Biochemist: The target is a DUF3846 domain-containing protein from Bacillaceae: MSTISVLMVEPSKRPSIISIENDLSTFENIVNGPLDMQPFFRSPYKIVCNVDNGYELTYGKRKPKESFFIVKHDGDFRSIDRTEAEEVRDHLKEKMKKWK

The starting binder is a nanobody, numbered sequentially along its chain: QVQLVESGGGLVQAGGSLRLSCAASGRTSSIYAIGWFRQAPGKEREIVGAILLDLGMAYYADSVRGRVTISRDYAQNTVYLQMNSLKPEDTAVYYCAANLPRRRRDYRTPEGYDYWGQGTQVTVSS

Modelled complex:
Amino acid sequence: MSTISVLMVEPSKRPSIISIENDLSTFENIVNGPLDMQPFFRSPYKIVCNVDNGYELTYGKRKPKESFFIVKHDGDFRSIDRTEAEEVRDHLKEKMKKWK
Amino acid sequence: QVQLVESGGGLVQAGGSLRLSCAASGRTSSIYAIGWFRQAPGKEREIVGAILLDLGMAYYADSVRGRVTISRDYAQNTVYLQMNSLKPEDTAVYYCAANLPRRRRDYRTPEGYDYWGQGTQVTVSS
């Protein structure tokens, strides 16, 4: 599978569903550095982020400086489809409200 | 505490293949990445590739891209480096290394790794 749909979060932009290449170099370019992956919401949702942003995304109250994205992962990376996107956005919105 | 032991090195003819093993023991559930590095005589240790265990994705250095594959056997707690189309310039001591999930860990450099194996010699004859 060459592309997957993710919930992309870019600085100063509204989160949006976009298609990206499903490979390590693409992920590293998006997050601008080496990858980290964290649980989000519930299985199988994950945050993919820069290792430097991992702490802020987990514990911090500050807006991350780099892009990150939400994707499904349960052995393989899989797309977030339209039927689930609203619920995933809602949970992201709650997390973002805590950022200054 | 993580211990790593490499095996599978040896002498092989140019164009041949070799599979190296990195057996991990100890507190292996906390390992974030397993990296493969090599050091030829008179050169600095350089990355060959790394596997991000949770992500299931592998990084490969440009010099070996297309010729190597890193894989994991969960049952045996072992990571493999499959090397194909070997060249004399691949001759080196090969090391596996492990890092733990800590902030600012770059899996592409030796400085990003906490635990190292003893190394296994690979010699590619012309």

How does it sit?

Structural biologist: In CDR2, L55 packs against target L35, M37 and F77, M57 against target D23, L24, F27 and F77, and Y59 against target L24. Y32 in CDR1 and Y107 in CDR3 hydrogen-bond to the backbone of target L35, while Y107 and D106 rest on target P34. Every structure and binding effect here is computed, not measured.

Biochemist: Take Y32V/R104N/D106L. Y32 bonds to target L35, and in CDR3, R104 grazes target V51 and D106 meets target P34. Does it strengthen the predicted hold?

Structural biologist: No, predicted binding gets weaker. The pose shifts and none of the new residues keeps a steady contact, though binder R105 settles against target V51. Valine lacks tyrosine's hydroxyl, but no substitution is isolated.

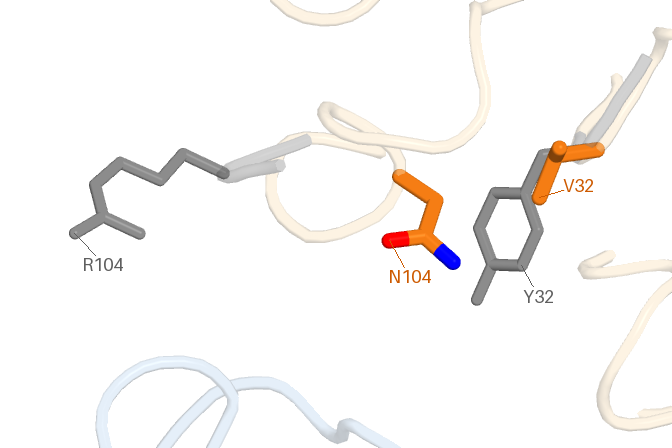
R104N and Y32V, with the old binder laid onto the new pose; close-ups show old side chains gray, new ones orange and target residues blue, though none is near enough here. Only one of the repeated predictions is pictured each time, with dashes for its possible hydrogen bonds; only those that persist from model to model count as bonds in the text.

Biochemist: M57S replaces the methionine against target D23, L24, F27 and F77. Is it predicted to strengthen or weaken binding?

Structural biologist: To weaken it greatly, and no reliable pose emerges. Serine is probably too small and polar to cover that largely hydrophobic patch.

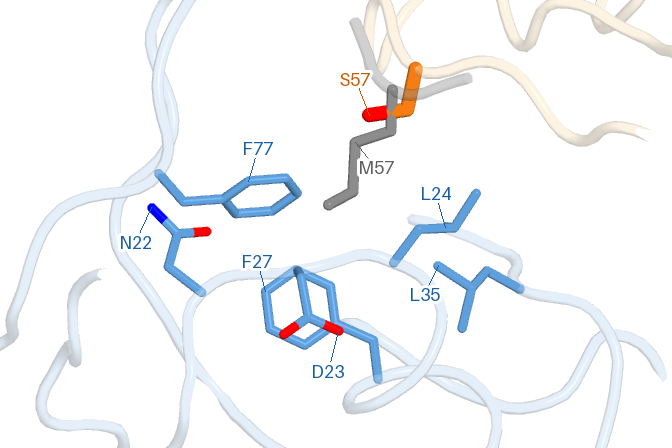
M57S with target D23, L24, F27 and F77.

Biochemist: Y107 hydrogen-bonds to target E28 and L35 and rests on P34. Does Y107H hold on as well as before?

Structural biologist: No, it is predicted to hold less well, and its placement is uncertain. Histidine's shorter ring may not span the same partners.

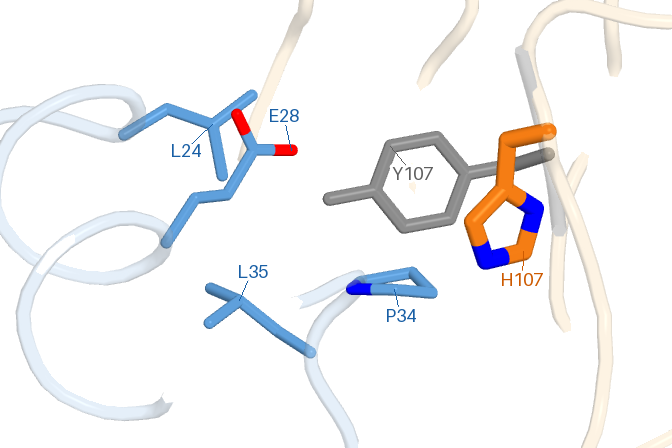
Y107H laid onto the earlier pose, with target L24, E28, P34 and L35.

Biochemist: G56 in CDR2 has no steady target contact. Does G56N strengthen the hold?

Structural biologist: Yes, predicted binding strengthens, and this becomes the parent. N56 hydrogen-bonds to target D76 and the backbone of G75. Its amide likely engages a target loop that glycine cannot reach.

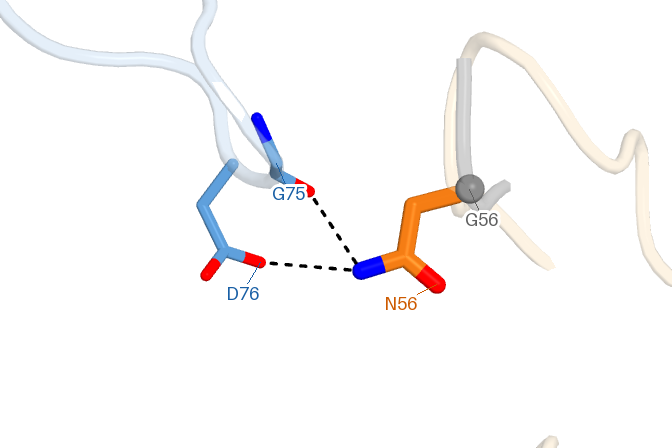
G56N with target G75 and D76.

Biochemist: In this parent, L52 of CDR2 packs on target L24, M57 covers its patch, and R105 meets target V51. Is L52I/M57I/R105Q expected to strengthen or weaken binding?

Structural biologist: It is predicted to weaken it. Both isoleucines keep their predecessors' partners, and Q105 lies against target P34 instead. Those contacts don't clearly explain the loss.

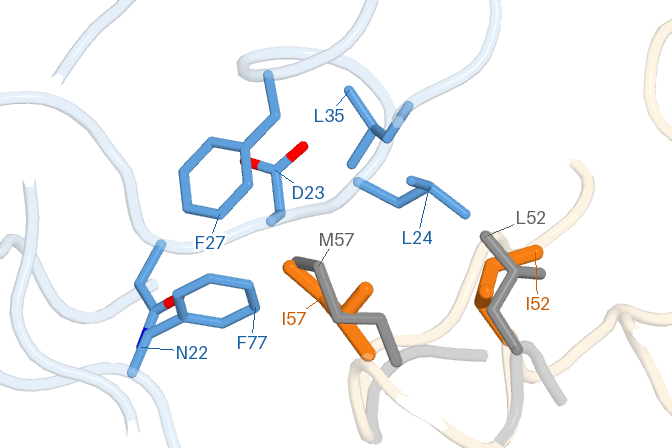
M57I and L52I with target D23, L24, F27 and F77.

Biochemist: Does L52T alone, replacing the leucine on target L24, hold on as well?

Structural biologist: No, its modelled hold is weaker. T52 only brushes L24, and binder Y32 loses its bond to target L35, although binder R108 gains one to target S25. Threonine probably offers too little hydrophobic reach.

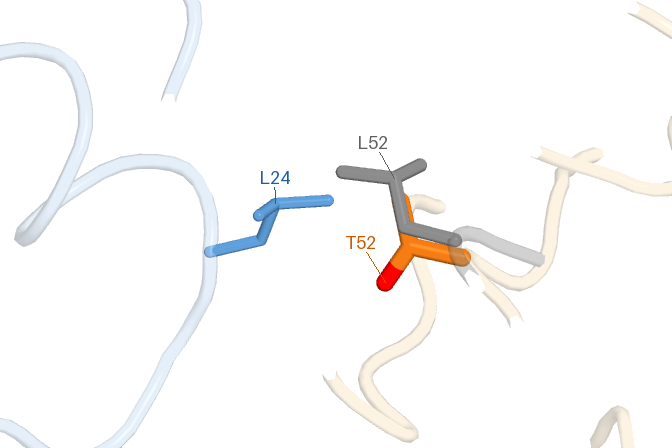
L52T with target L24.

Biochemist: Y32E/A58L/Y59P changes the tyrosine bonded to target L35 and two CDR2 residues now skimming target L24. Does it strengthen the hold?

Structural biologist: No, predicted binding gets much weaker, with no trustworthy pose. Proline could distort the binder's backbone, but the other substitutions may matter as much.

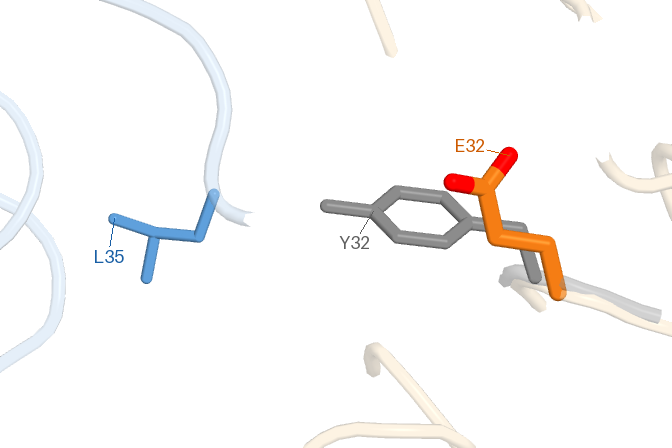
Y32E laid onto the earlier pose, with target L35.

Biochemist: Y32 bonds to target L35, D54 in CDR2 grazes target M37 and H73, and R105 meets target V51. Which way does Y32L/D54G/R105D move predicted binding?

Structural biologist: Sharply down, leaving the docking unresolved. Losing the hydroxyl, loosening CDR2 and reversing a charge near acidic target D36 are all plausible causes.

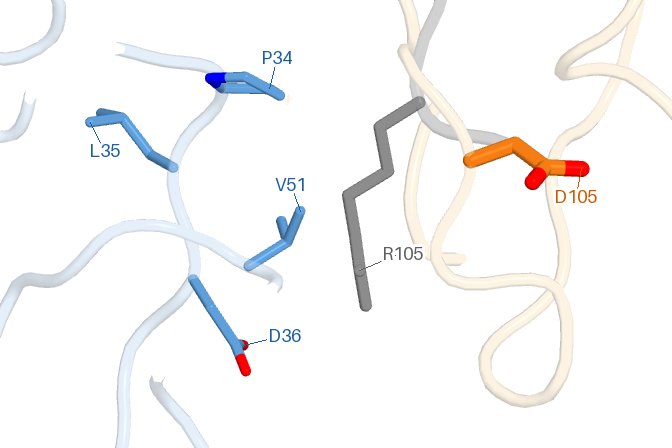
R105D with target P34, L35, D36 and V51.

Biochemist: Y32T/L55R/A58L changes that same tyrosine, the leucine against target L35 and F77, and the alanine skimming target L24. Does it hold on as well?

Structural biologist: No, it is predicted to hold far less well, and no convincing arrangement appears. A charge at 55 may suit those hydrophobic neighbors poorly, though it isn't tested alone.

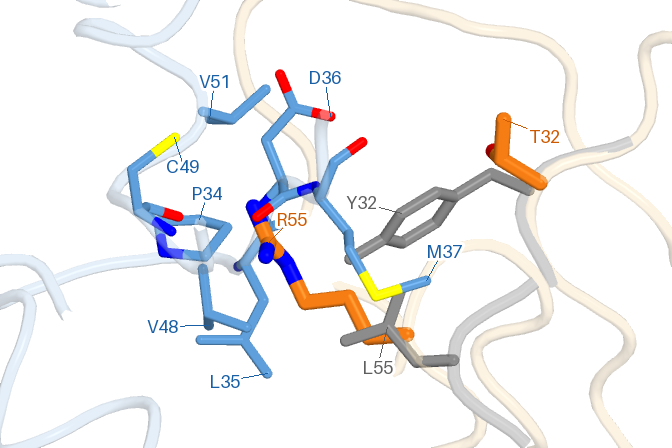
L55R and Y32T laid onto the earlier pose, with target residues including L35, M37 and V48.

Biochemist: R108 in CDR3 forms a salt bridge with target E28. Does R108I strengthen the hold?

Structural biologist: No, predicted binding stays roughly where it was, so the parent stands. I108 makes no lasting contact, suggesting that the bridge contributes little.

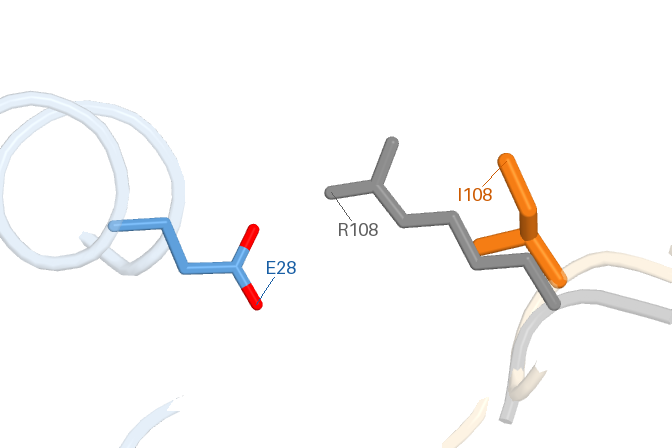
R108I with target E28.

Biochemist: D54 grazes target M37 and H73, L55 packs on target L35 and F77, and R105 meets target V51. Is D54F/L55N/R105M predicted to strengthen or weaken binding?

Structural biologist: To weaken it greatly, without a dependable pose. A polar residue again replaces L55, a likely cost, but the other changes cloud that reading.

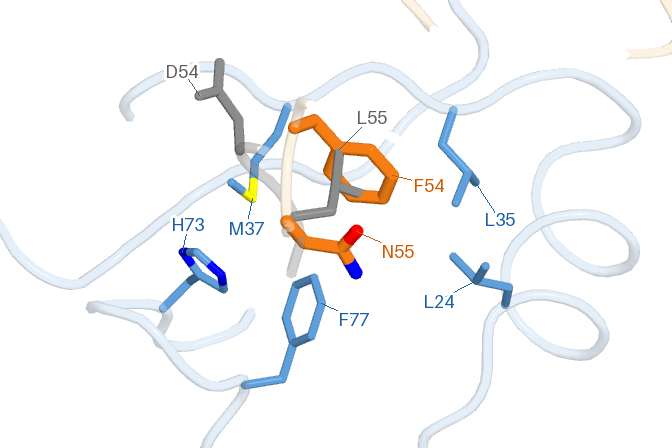
L55N and D54F with target L35, M37, H73 and F77.

Biochemist: Back to the leucine on target L24. Does L52V hold on as well?

Structural biologist: No, the computed hold is weaker. V52 scarcely reaches L24. Valine is hydrophobic but short like threonine, so length probably matters.

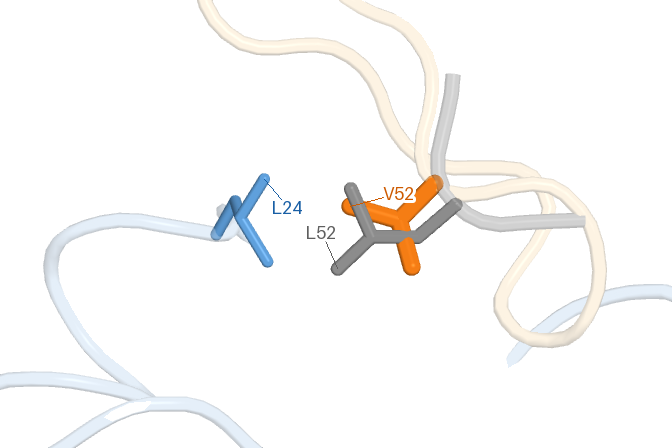
L52V with target L24.

Biochemist: L55 packs on target L35 and F77, with a backbone bond to H73. P101 in CDR3 has no steady contact, and R108 pairs with target E28. Does L55F/P101K/R108K strengthen the hold?

Structural biologist: Yes, predicted binding strengthens greatly, and this becomes the parent, retaining N56. F55 keeps leucine's contacts and adds target D36 and M37. K101 makes no steady contact, and K108 merely brushes target S25 and E28. Binder R105 gains a salt bridge to target D36 and a bond to the L35 backbone, while N56 loses its bond to target D76. The larger ring plausibly fills the site better, but no substitution can claim the gain alone.

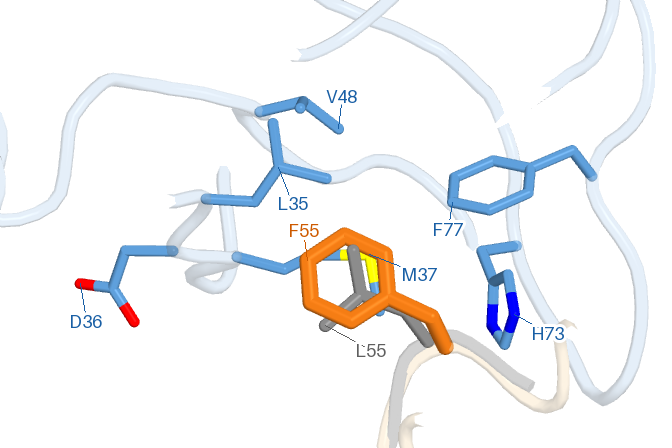
L55F with target L35, D36, M37 and F77.

Biochemist: Now Y32 bonds to target L35, F55 covers target L35, D36, M37 and F77, and M57 covers target D23, L24 and F77. Is Y32F/F55N/M57I predicted to strengthen or weaken binding?

Structural biologist: To weaken it greatly, and the pose shifts. F32 moves against target P34 and V51, N55 bonds to the target's L35 backbone and touches M37, and I57 meets target L24, L35 and M37. Binder R104 and R105 pair with target D52, but neither 55 nor 57 holds target F77, which may be the larger loss.

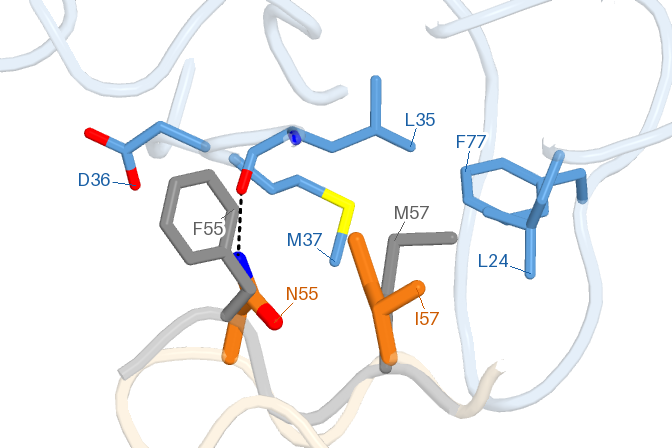
M57I and F55N, with the old binder laid onto the new pose, and target L24, L35, M37 and F77.

Biochemist: Y32 bonds to target L35, I34 in CDR1 has no steady contact, and R105 engages target P34, L35, D36 and V51. Does Y32R/I34M/R105G hold on as well?

Structural biologist: No, it is predicted to hold less well. R32 pairs with target D36, M34 stays off the target, and G105 just grazes target V51. CDR2 changes its packing and loses bonds to target H73 and G75. The new salt bridge apparently cannot compensate.

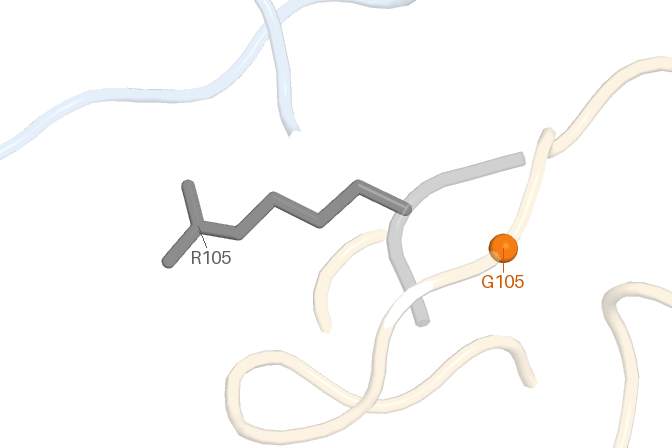
R105G, with the old binder laid onto the new pose and no target residue near enough to draw.

Biochemist: R105K keeps the charge where arginine meets target P34, L35, D36 and V51. Does it strengthen the hold?

Structural biologist: No, predicted binding gets weaker. K105 has no stable contact, although binder R104 takes over target D36 and V51. Arginine's broad guanidinium probably combines hydrogen bonding and charge pairing in a way lysine cannot.

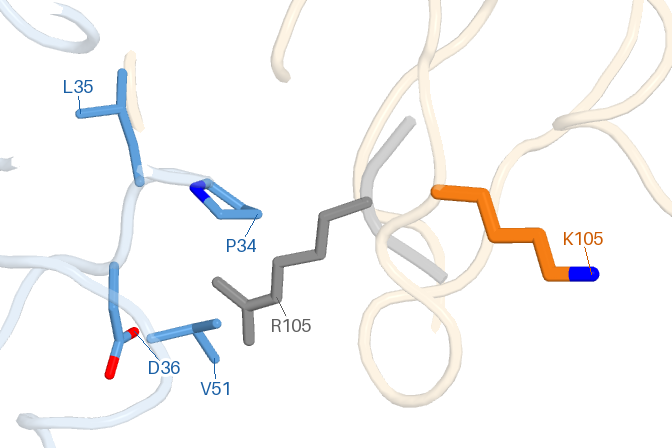
R105K with target P34, L35, D36 and V51.

Biochemist: Y107 now packs against target E28 and hydrogen-bonds to it. Is Y107R predicted to strengthen or weaken binding?

Structural biologist: To weaken it greatly. R107 forms a salt bridge with E28 and touches target L24, but binder R105 loses target P34, L35 and D36, with R104 stepping in at D36. Tyrosine may help position CDR3.

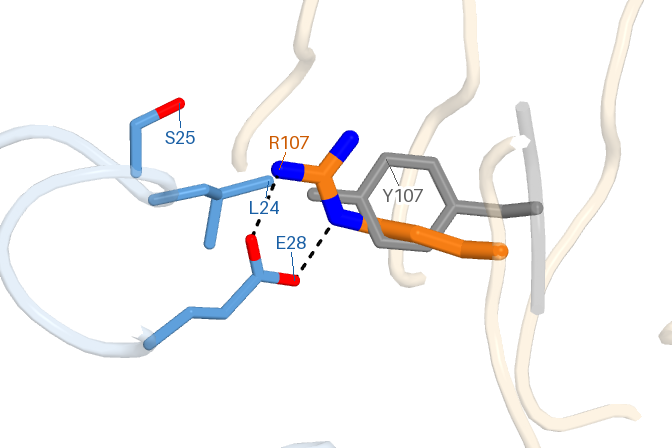
Y107R with target L24, S25 and E28.

Biochemist: Does Y107Q, replacing that same partner of target E28, hold on as well?

Structural biologist: No, the predicted hold is far weaker. Q107 finds no steady partner, and R105 loses the same contacts. Hydrogen-bonding ability alone seems insufficient without tyrosine's shape.

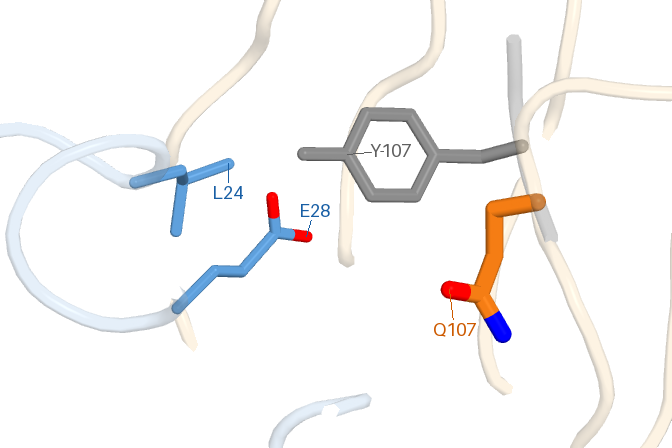
Y107Q with target L24 and E28.

Biochemist: Y59 skims target L24, R105 engages target P34, L35, D36 and V51, and Y107 bonds to target E28. Does Y59V/R105K/Y107P strengthen the hold?

Structural biologist: No, predicted binding gets much weaker. V59 packs on target L24, but K105 and P107 both disengage. That fits the single substitutions at 105 and 107, leaving valine's own effect unknown.

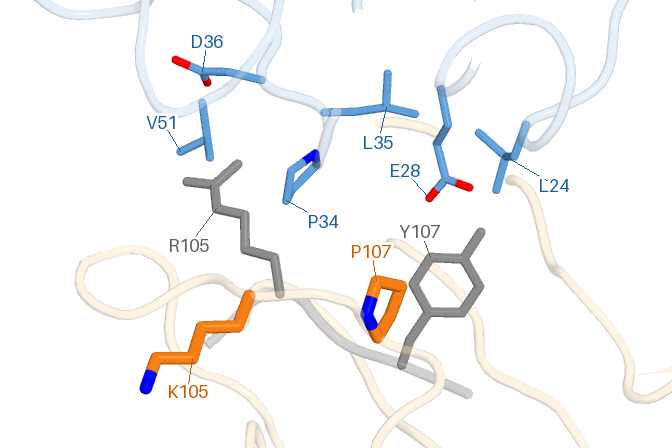
R105K and Y107P with target E28, P34, L35, D36 and V51.

Biochemist: Which design comes out best overall?

Structural biologist: The one carrying L55F/G56N/P101K/R108K, predicted to bind far better than the start, with a confidently modelled interface: QVQLVESGGGLVQAGGSLRLSCAASGRTSSIYAIGWFRQAPGKEREIVGAILLDFNMAYYADSVRGRVTISRDYAQNTVYLQMNSLKPEDTAVYYCAANLKRRRRDYKTPEGYDYWGQGTQVTVSS

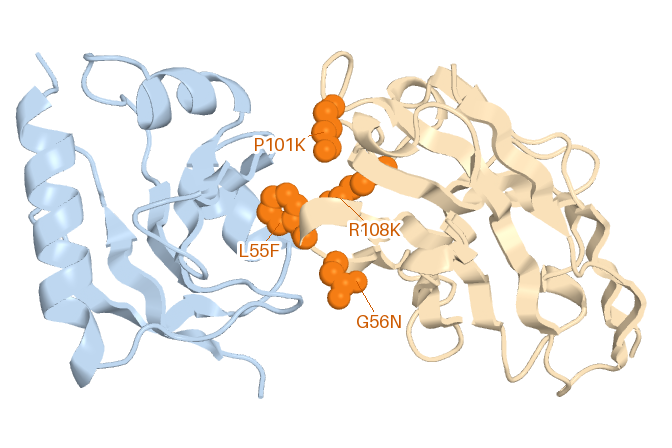
The final complex, target pale blue and binder pale orange, with side chains that differ from the start as orange spheres.

Biochemist: So what does this target want from a binder?

Structural biologist: The predictions favor hydrophobic CDR2 side chains with enough reach: leucine at 52 against target L24, methionine at 57 against target L24 and F77, and phenylalanine at 55 over target L35, M37 and F77, though 55 is never changed alone.

Around them, they favor asparagine at 56 bonding to the target's G75 backbone, arginine at 105 joining target L35 and D36, and tyrosine at 107 against target E28. Y32 also bonds to the target's L35 backbone, but the case for keeping it rests on combined substitutions. Position 108 appears tolerant.

They disfavor short side chains at 52 and 57, probably polar ones at 55, and replacing R105 or Y107, even with residues that keep a charge or offer a new salt bridge.